Student: How does a small protein grip helices where greasy side chains lie among lysines and glutamates? The target is a Vibrio lytic transglycosylase: MSMLRKIVLTLSLFSSVALANSHKQIYEDVEQKHNIPKEVLYALALTETGITTDEGQFMPWSYTLNWRGISYRFNSKSSACESLEWILTVSNAVDIGETQLHWKYHNKATGSACDYFDRDIAINRSAEVMNDCYKKHSNWIKAAGCYHRPAGGELAKIYEMKYLTHLKNVLNQEW

The starting binder has 79 residues: QKRILSRIRRQIEEFVLEFDFDSLTDETLEELAFFFSFFFFPSDSSTSPSDSFSSGSGSFFRRFLRRFLSAFLELLERR

A model of the two together, with the target as the first chain:
């Protein structure tokens, strides 16, 4: 193997590890602040915005919008925010960011809708909502259903089953 | 750390054992069966759950999902 191939492979491995550690640190910080297991929060983000990177890693994506059932992914906060600002001129029914916070219900918890593209703001807000749901259900999988569909029902049960698979993977795999 | 993870695992067991499949429509059961098949066997396109379940009843999808969730719990307990 050439020296150049060794260098490229080494840099790729370091980049993947560094990115994974950065993702995890925010969930650890929110775990401490809000007293909610980081695994519970990360599984929520994977359920909401999980994508497979070019390196084959399944990770959440911060610059994500969902409007009228269609997901839009962006490479930057500025481009995501431009699209969000346009949507907000005609609708408040849009899911924003890494944990897909619905603007109609979460607009009073932050100063600007584009704040929910900031991972720390979004994950902290989601921890508050998950804790409120956990107070009602005393079970993290049912709390995830409540996060998605506070009214419950079949749509909440579908989400709970999807969330369950992500939670199991987070518990059984290093992330 | 271990205490937190043990509590989450117990809650998973509780959720799976108490899940009311009878409250779901056949369409929802099929969607869930498709999701689980895709999630755990993403490289196997020949076993698409929608093809396997096109003629199925709700009882068939319920039995499939219960068997799947039982295997799910066994994998969880190995940790």

Tutor: It must cover the greasy patches while satisfying their polar neighbours. Every structure and change in binding here is a prediction, not a measurement. Residues numbered above 100 are the target's; the rest are the binder's unless marked otherwise. Each variant is compared with the parent, the best design so far.

Student: Gln11 hydrogen-bonds to Tyr134, Asn139 and Trp140; Phe15 contacts Ile141, Lys142, Glu160, Met161 and Leu164; Leu24 and Thr25 meet Glu154. Do Gln11→Tyr, Phe15→Glu, Leu24→Lys and Thr25→Asn make binding less effective?

Tutor: Yes, far less, by prediction. No reliable pose emerges. Putting charge into Phe15's largely greasy site is one plausible cause.

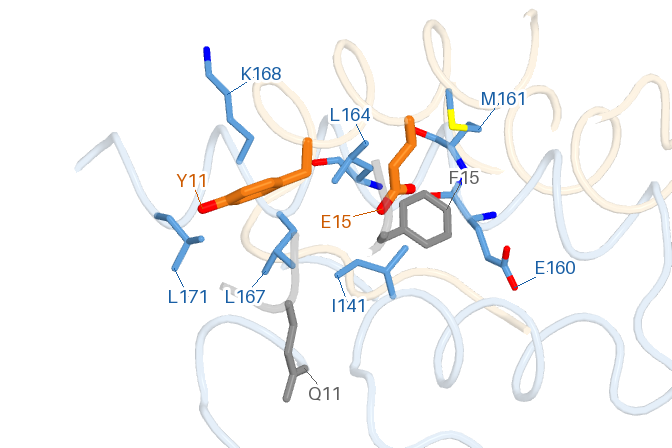
Phe15→Glu and Gln11→Tyr overlaid on the parent's pose near Ile141, Met161 and Leu164, with old side chains gray, new ones orange and target residues blue. The close-ups each come from a single predicted structure, whose polar contacts are dashed; the text follows the consensus of the predictions, so the two can differ.

Student: Leu24 also rests against Lys157. True or false: Gln11→Asp with Leu24→Asn would outperform the parent.

Tutor: False, it is predicted to underperform badly, with no dependable pose. Aspartate is shorter and cannot donate glutamine's side-chain hydrogen bond, though losing leucine may matter too.

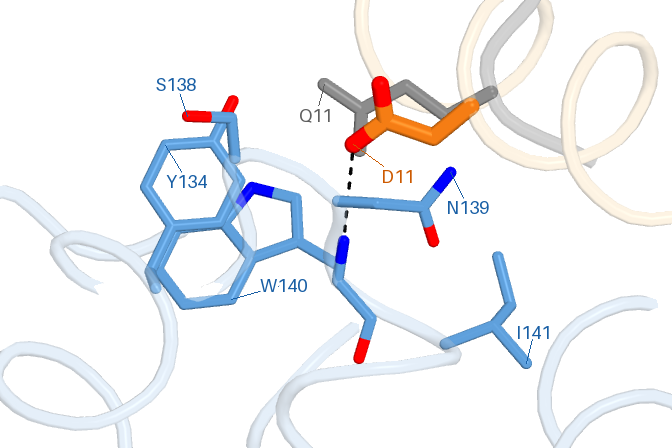
Gln11→Asp beside Tyr134, Asn139 and Trp140.

Student: Thr28, in helix 2, hydrogen-bonds to Glu154 and touches Ile158. Would Leu24→His with Thr28→Tyr leave binding unaffected?

Tutor: No, predicted binding drops sharply and the pose becomes uncertain. Two rings may crowd the fit around Glu154.

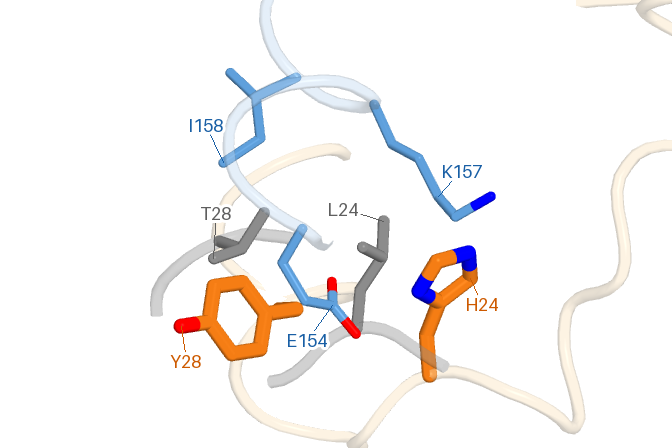
Thr28→Tyr and Leu24→His near Glu154, Lys157 and Ile158.

Student: Leu32 lies against Ile158 and Met161; Ala33 has no stable contact. What are Leu32→Ile and Ala33→Phe likely to do?

Tutor: Likely nothing. Isoleucine, similarly sized and greasy, keeps both partners, Phe33 finds none, and Glu31 settles against Ile158.

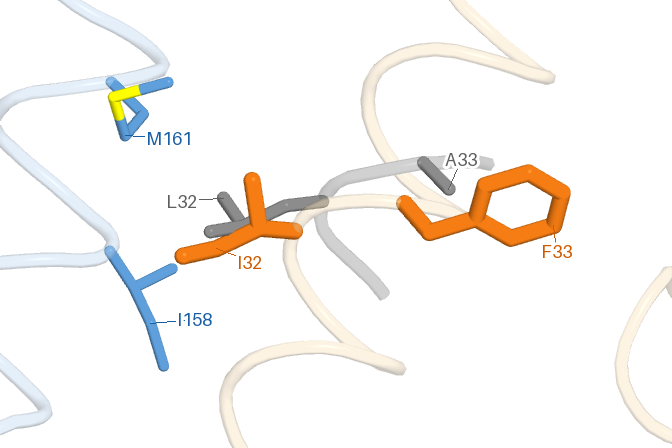
Leu32→Ile and Ala33→Phe, with Ile158 and Met161.

Student: Arg79, at the tail, hydrogen-bonds to Asn172's backbone. Does Arg79→Gln, with Phe15→Met, Leu24→Ala and Leu32→Phe at the sites already described, make the association less stable?

Tutor: Yes, much less stable in the model, with no trustworthy pose. Shrinking positions 15 and 24 while enlarging 32 may spoil the fit.

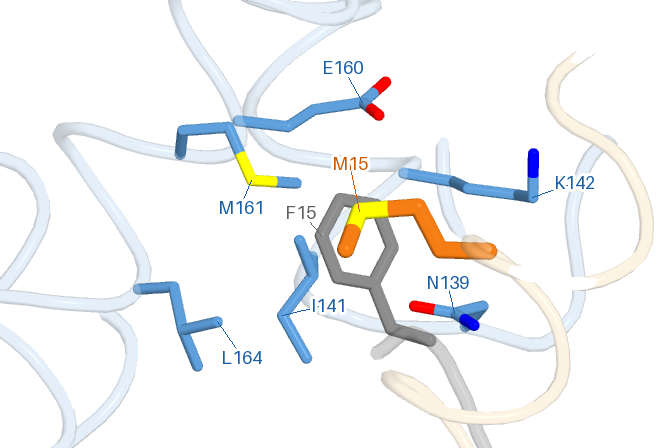
Phe15→Met among Ile141, Lys142, Met161 and Leu164.

Student: Phe72, in helix 4, covers Leu164, Thr165 and Lys168; Asp51 sits off the interface. Do Asp51→Arg and Phe72→Met make binding less effective?

Tutor: No, it is predicted to be equally effective. Arg51 stays clear, and Met72 retains Leu164 and Lys168, so a flexible greasy chain apparently suffices.

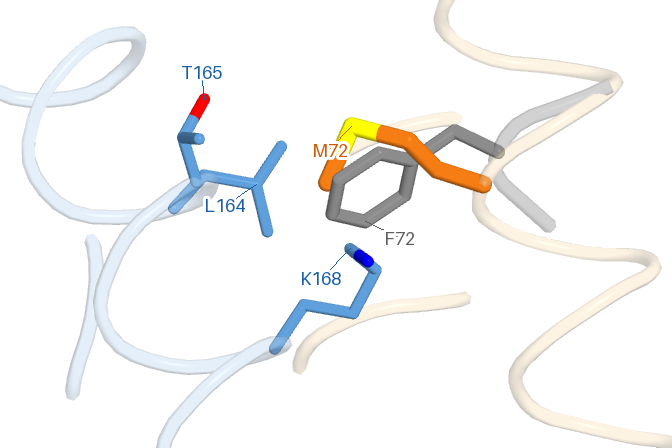
Phe72→Met beside Leu164, Thr165 and Lys168.

Student: Glu18 grazes Lys142, and Phe36 covers Met161 and Thr165. True or false: Gln11→Pro, Phe15→Trp, Glu18→Tyr and Phe36→Ile would beat the parent.

Tutor: False, the prediction is far worse, without a credible pose. Proline removes Gln11's side-chain bonding and may distort helix 1; tryptophan may be too bulky.

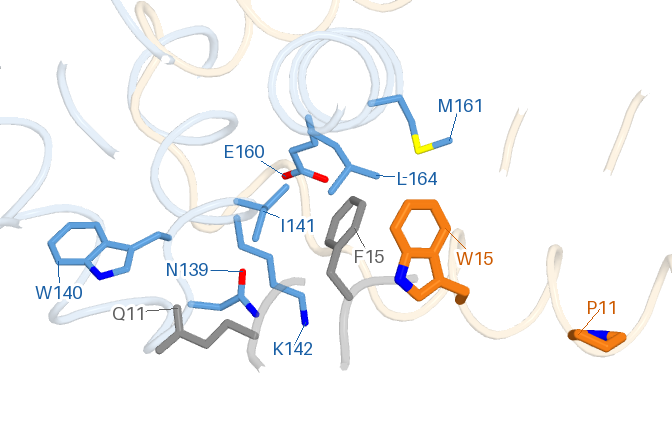
Phe15→Trp and Gln11→Pro overlaid on the parent's pose near Asn139, Trp140, Ile141 and Met161.

Student: Phe19 contacts Lys157 and Met161. Arg7 skims Tyr134, Glu14 skims Asn139, and Glu31 brushes Ile158 and Lys162. Would Arg7→Gln, Glu14→Leu, Phe19→Tyr and Glu31→Trp leave binding unaffected?

Tutor: Yes, essentially, as modelled. Tyr19 adds a hydrogen bond to Lys157's backbone and Trp31 leans on Ile158, while Gln7 and Leu14 make no lasting contact. Extra contacts need not bring a net gain.

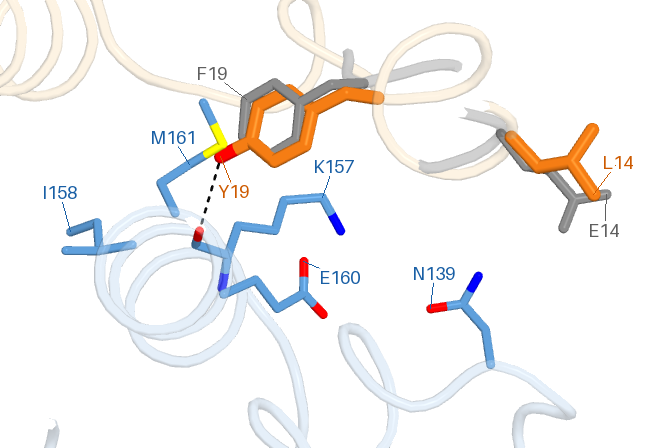
Phe19→Tyr and Glu14→Leu near Asn139, Lys157 and Met161.

Student: Arg9 hydrogen-bonds to Leu171's backbone and Asn172; Leu76 brushes Lys168 and Asn172. What should Arg9→Tyr and Leu76→Asn do?

Tutor: Likely nothing. Tyr9 rests on Leu171 without those bonds, Asn76 is out of contact, and Ile12 loses Ile141. Arginine's bonds seem dispensable, perhaps because water can replace them.

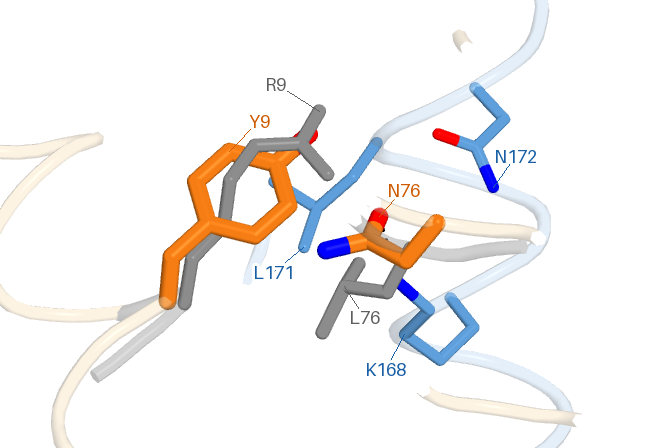
Arg9→Tyr and Leu76→Asn near Lys168, Leu171 and Asn172.

Student: Leu5 touches the target's Glu39; Ile8 nestles among the target's Pro37, Val40, Leu167 and Leu171. Do Leu5→Tyr and Ile8→Trp destabilize the association?

Tutor: Yes, it is predicted to be less stable. Trp8 additionally reaches Trp140, but Tyr5 loses contact, Ile4 leaves the target's Pro37, and Ile12 leaves Leu167. The large ring may prop helix 1 away.

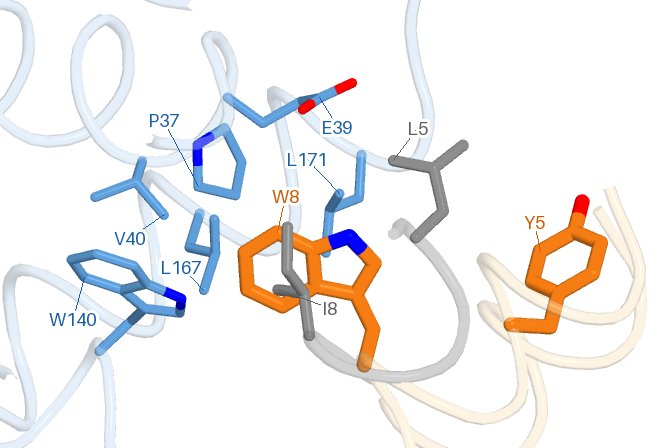
Ile8→Trp and Leu5→Tyr near the target's Pro37, Glu39, Val40 and Trp140.

Student: Phe39 touches Thr165, Leu69 touches Met161, and Leu75 and Leu76 skim Lys168 and Asn172. Do Phe39→Tyr, Leu69→Tyr, Leu75→Tyr and Leu76→Lys make binding less effective?

Tutor: No, the computed result is about equal. Tyr39 keeps Thr165 and the other three disengage. Phe61 picks up Leu164 and Lys168, perhaps offsetting losses elsewhere.

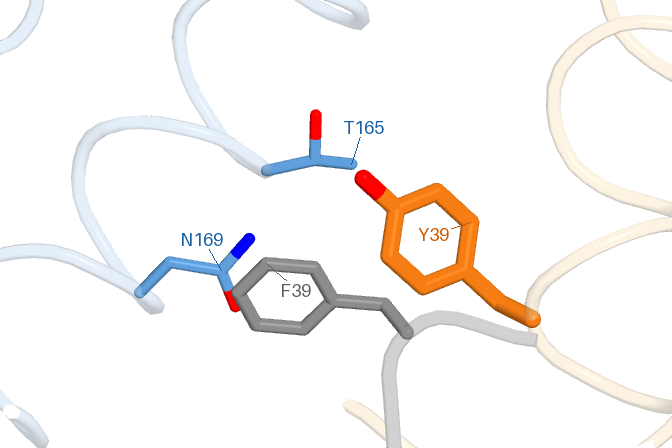
Phe39→Tyr near Thr165 and Asn169, with the parent overlaid on the variant's pose.

Student: Phe35 lies along Lys162. True or false: Phe35→Trp, with Gln11→Leu at the hydrogen-bonding site, would outperform the parent.

Tutor: False, it is expected to do far worse, and its pose is unresolved. Leucine's side chain cannot hydrogen-bond. Every Gln11 replacement fares badly, which implicates that position, although none comes alone.

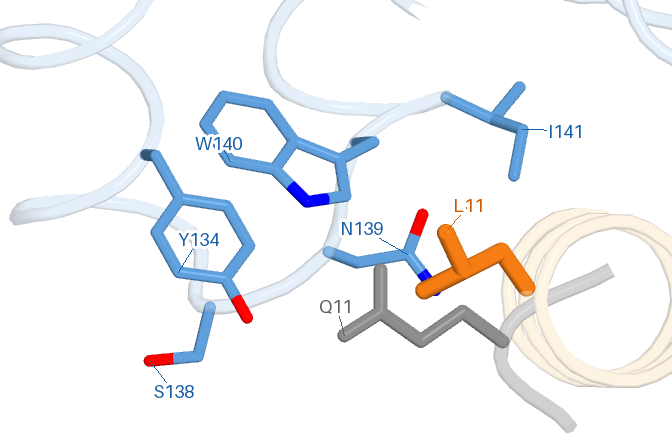
Gln11→Leu overlaid on the parent's pose beside Tyr134, Asn139 and Trp140.

Student: Phe40 touches Thr165; Asp20 has no steady partner. Would Asp20→Glu and Phe40→Met, with Arg9→Pro and Phe35→Arg, leave binding unaffected?

Tutor: Yes, essentially unaffected in the prediction. Pro9 and Met40 lose contact, Glu20 grazes Lys157, Arg35 sits near the like-charged Lys162, and Ile8 loses most of its packing. Leu73 and Leu76 gain contacts, but that hardly explains the tie.

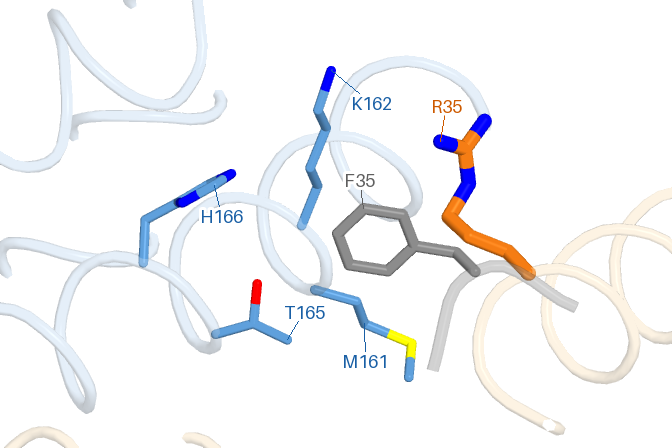
Phe35→Arg near Lys162, Thr165 and His166.

Student: Ser46 is off the interface, and Leu75 only skims Lys168 and Asn172. What are Leu32→Ile, Phe35→Tyr, Ser46→Lys and Leu75→Asp likely to do?

Tutor: Likely enhance binding, so all four carry into a new parent. Ile32 and Tyr35 keep their predecessors' partners, Lys46 stays clear, and Asp75 forms a salt bridge with Lys168. That charge pair is a plausible reason, though no variant isolates it.

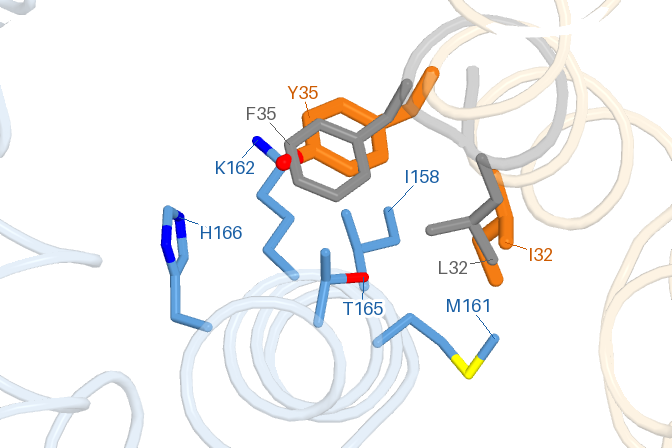
Leu32→Ile and Phe35→Tyr near Ile158, Met161 and Lys162.

Student: In this parent, Ile12 contacts Ile141, Leu164 and Leu167, Val16 grazes Leu164, Phe36 touches Met161, and Arg79 touches Asn172. Do Ile12→Glu, Val16→Asp, Phe36→Leu and Arg79→Pro destabilize the association?

Tutor: Yes, severely, by prediction, leaving no convincing pose. Burying two carboxylates against a greasy patch probably costs too much lost hydration.

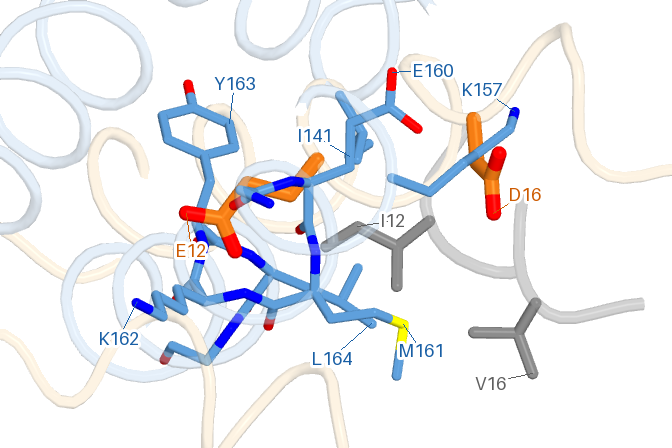
Ile12→Glu and Val16→Asp overlaid on the parent's pose near Ile141, Met161 and Leu164.

Student: Phe19 now touches only Met161, and Phe61 has no steady contact. Do Phe19→Val and Phe61→Leu make binding less effective?

Tutor: No, it is predicted to be more effective, and both are kept. Val19 retains Met161 and Leu61 stays clear. Phe21 gains Met161 as Leu69 loses it, Tyr35 hydrogen-bonds to Thr165, and Phe36 regains Thr165. Smaller side chains may let their neighbours settle.

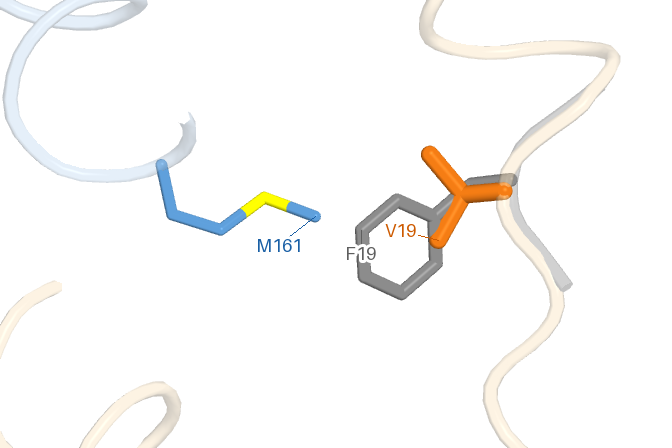
Phe19→Val beside Met161.

Student: Which design is best overall, and what does this target want?

Tutor: That last variant, with a confidently modelled interface. It carries Phe19→Val, Leu32→Ile, Phe35→Tyr, Ser46→Lys, Phe61→Leu and Leu75→Asp: QKRILSRIRRQIEEFVLEVDFDSLTDETLEEIAFYFSFFFFPSDSKTSPSDSFSSGSGSFLRRFLRRFLSAFLEDLERR

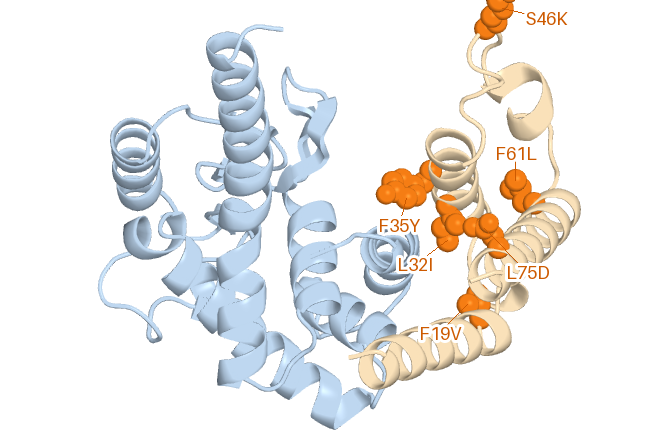
The final complex, with the target pale blue, the binder pale orange and mutated side chains as orange spheres.

Tutor: The predictions favor a greasy stripe on helix 1: Ile8 against Leu167 and Leu171, with Ile12 and Phe15 against Ile141 and Leu164. Met161 suits nonpolar partners such as Val19, Phe21, Ile32 and Phe36. Around these, they favor Gln11 bonding to Tyr134, Asn139 and Trp140, Leu24 beside the threonines at 25 and 28 that bond to Glu154, Tyr35 reaching Thr165, and Asp75 facing Lys168.

They argue against charges at 12, 15 or 16, extra bulk at 8 or 28, and replacing Gln11, Phe15 or Leu24. Positions 9 and 72 look more forgiving. Because the mutations come in groups, each of these preferences remains an inference.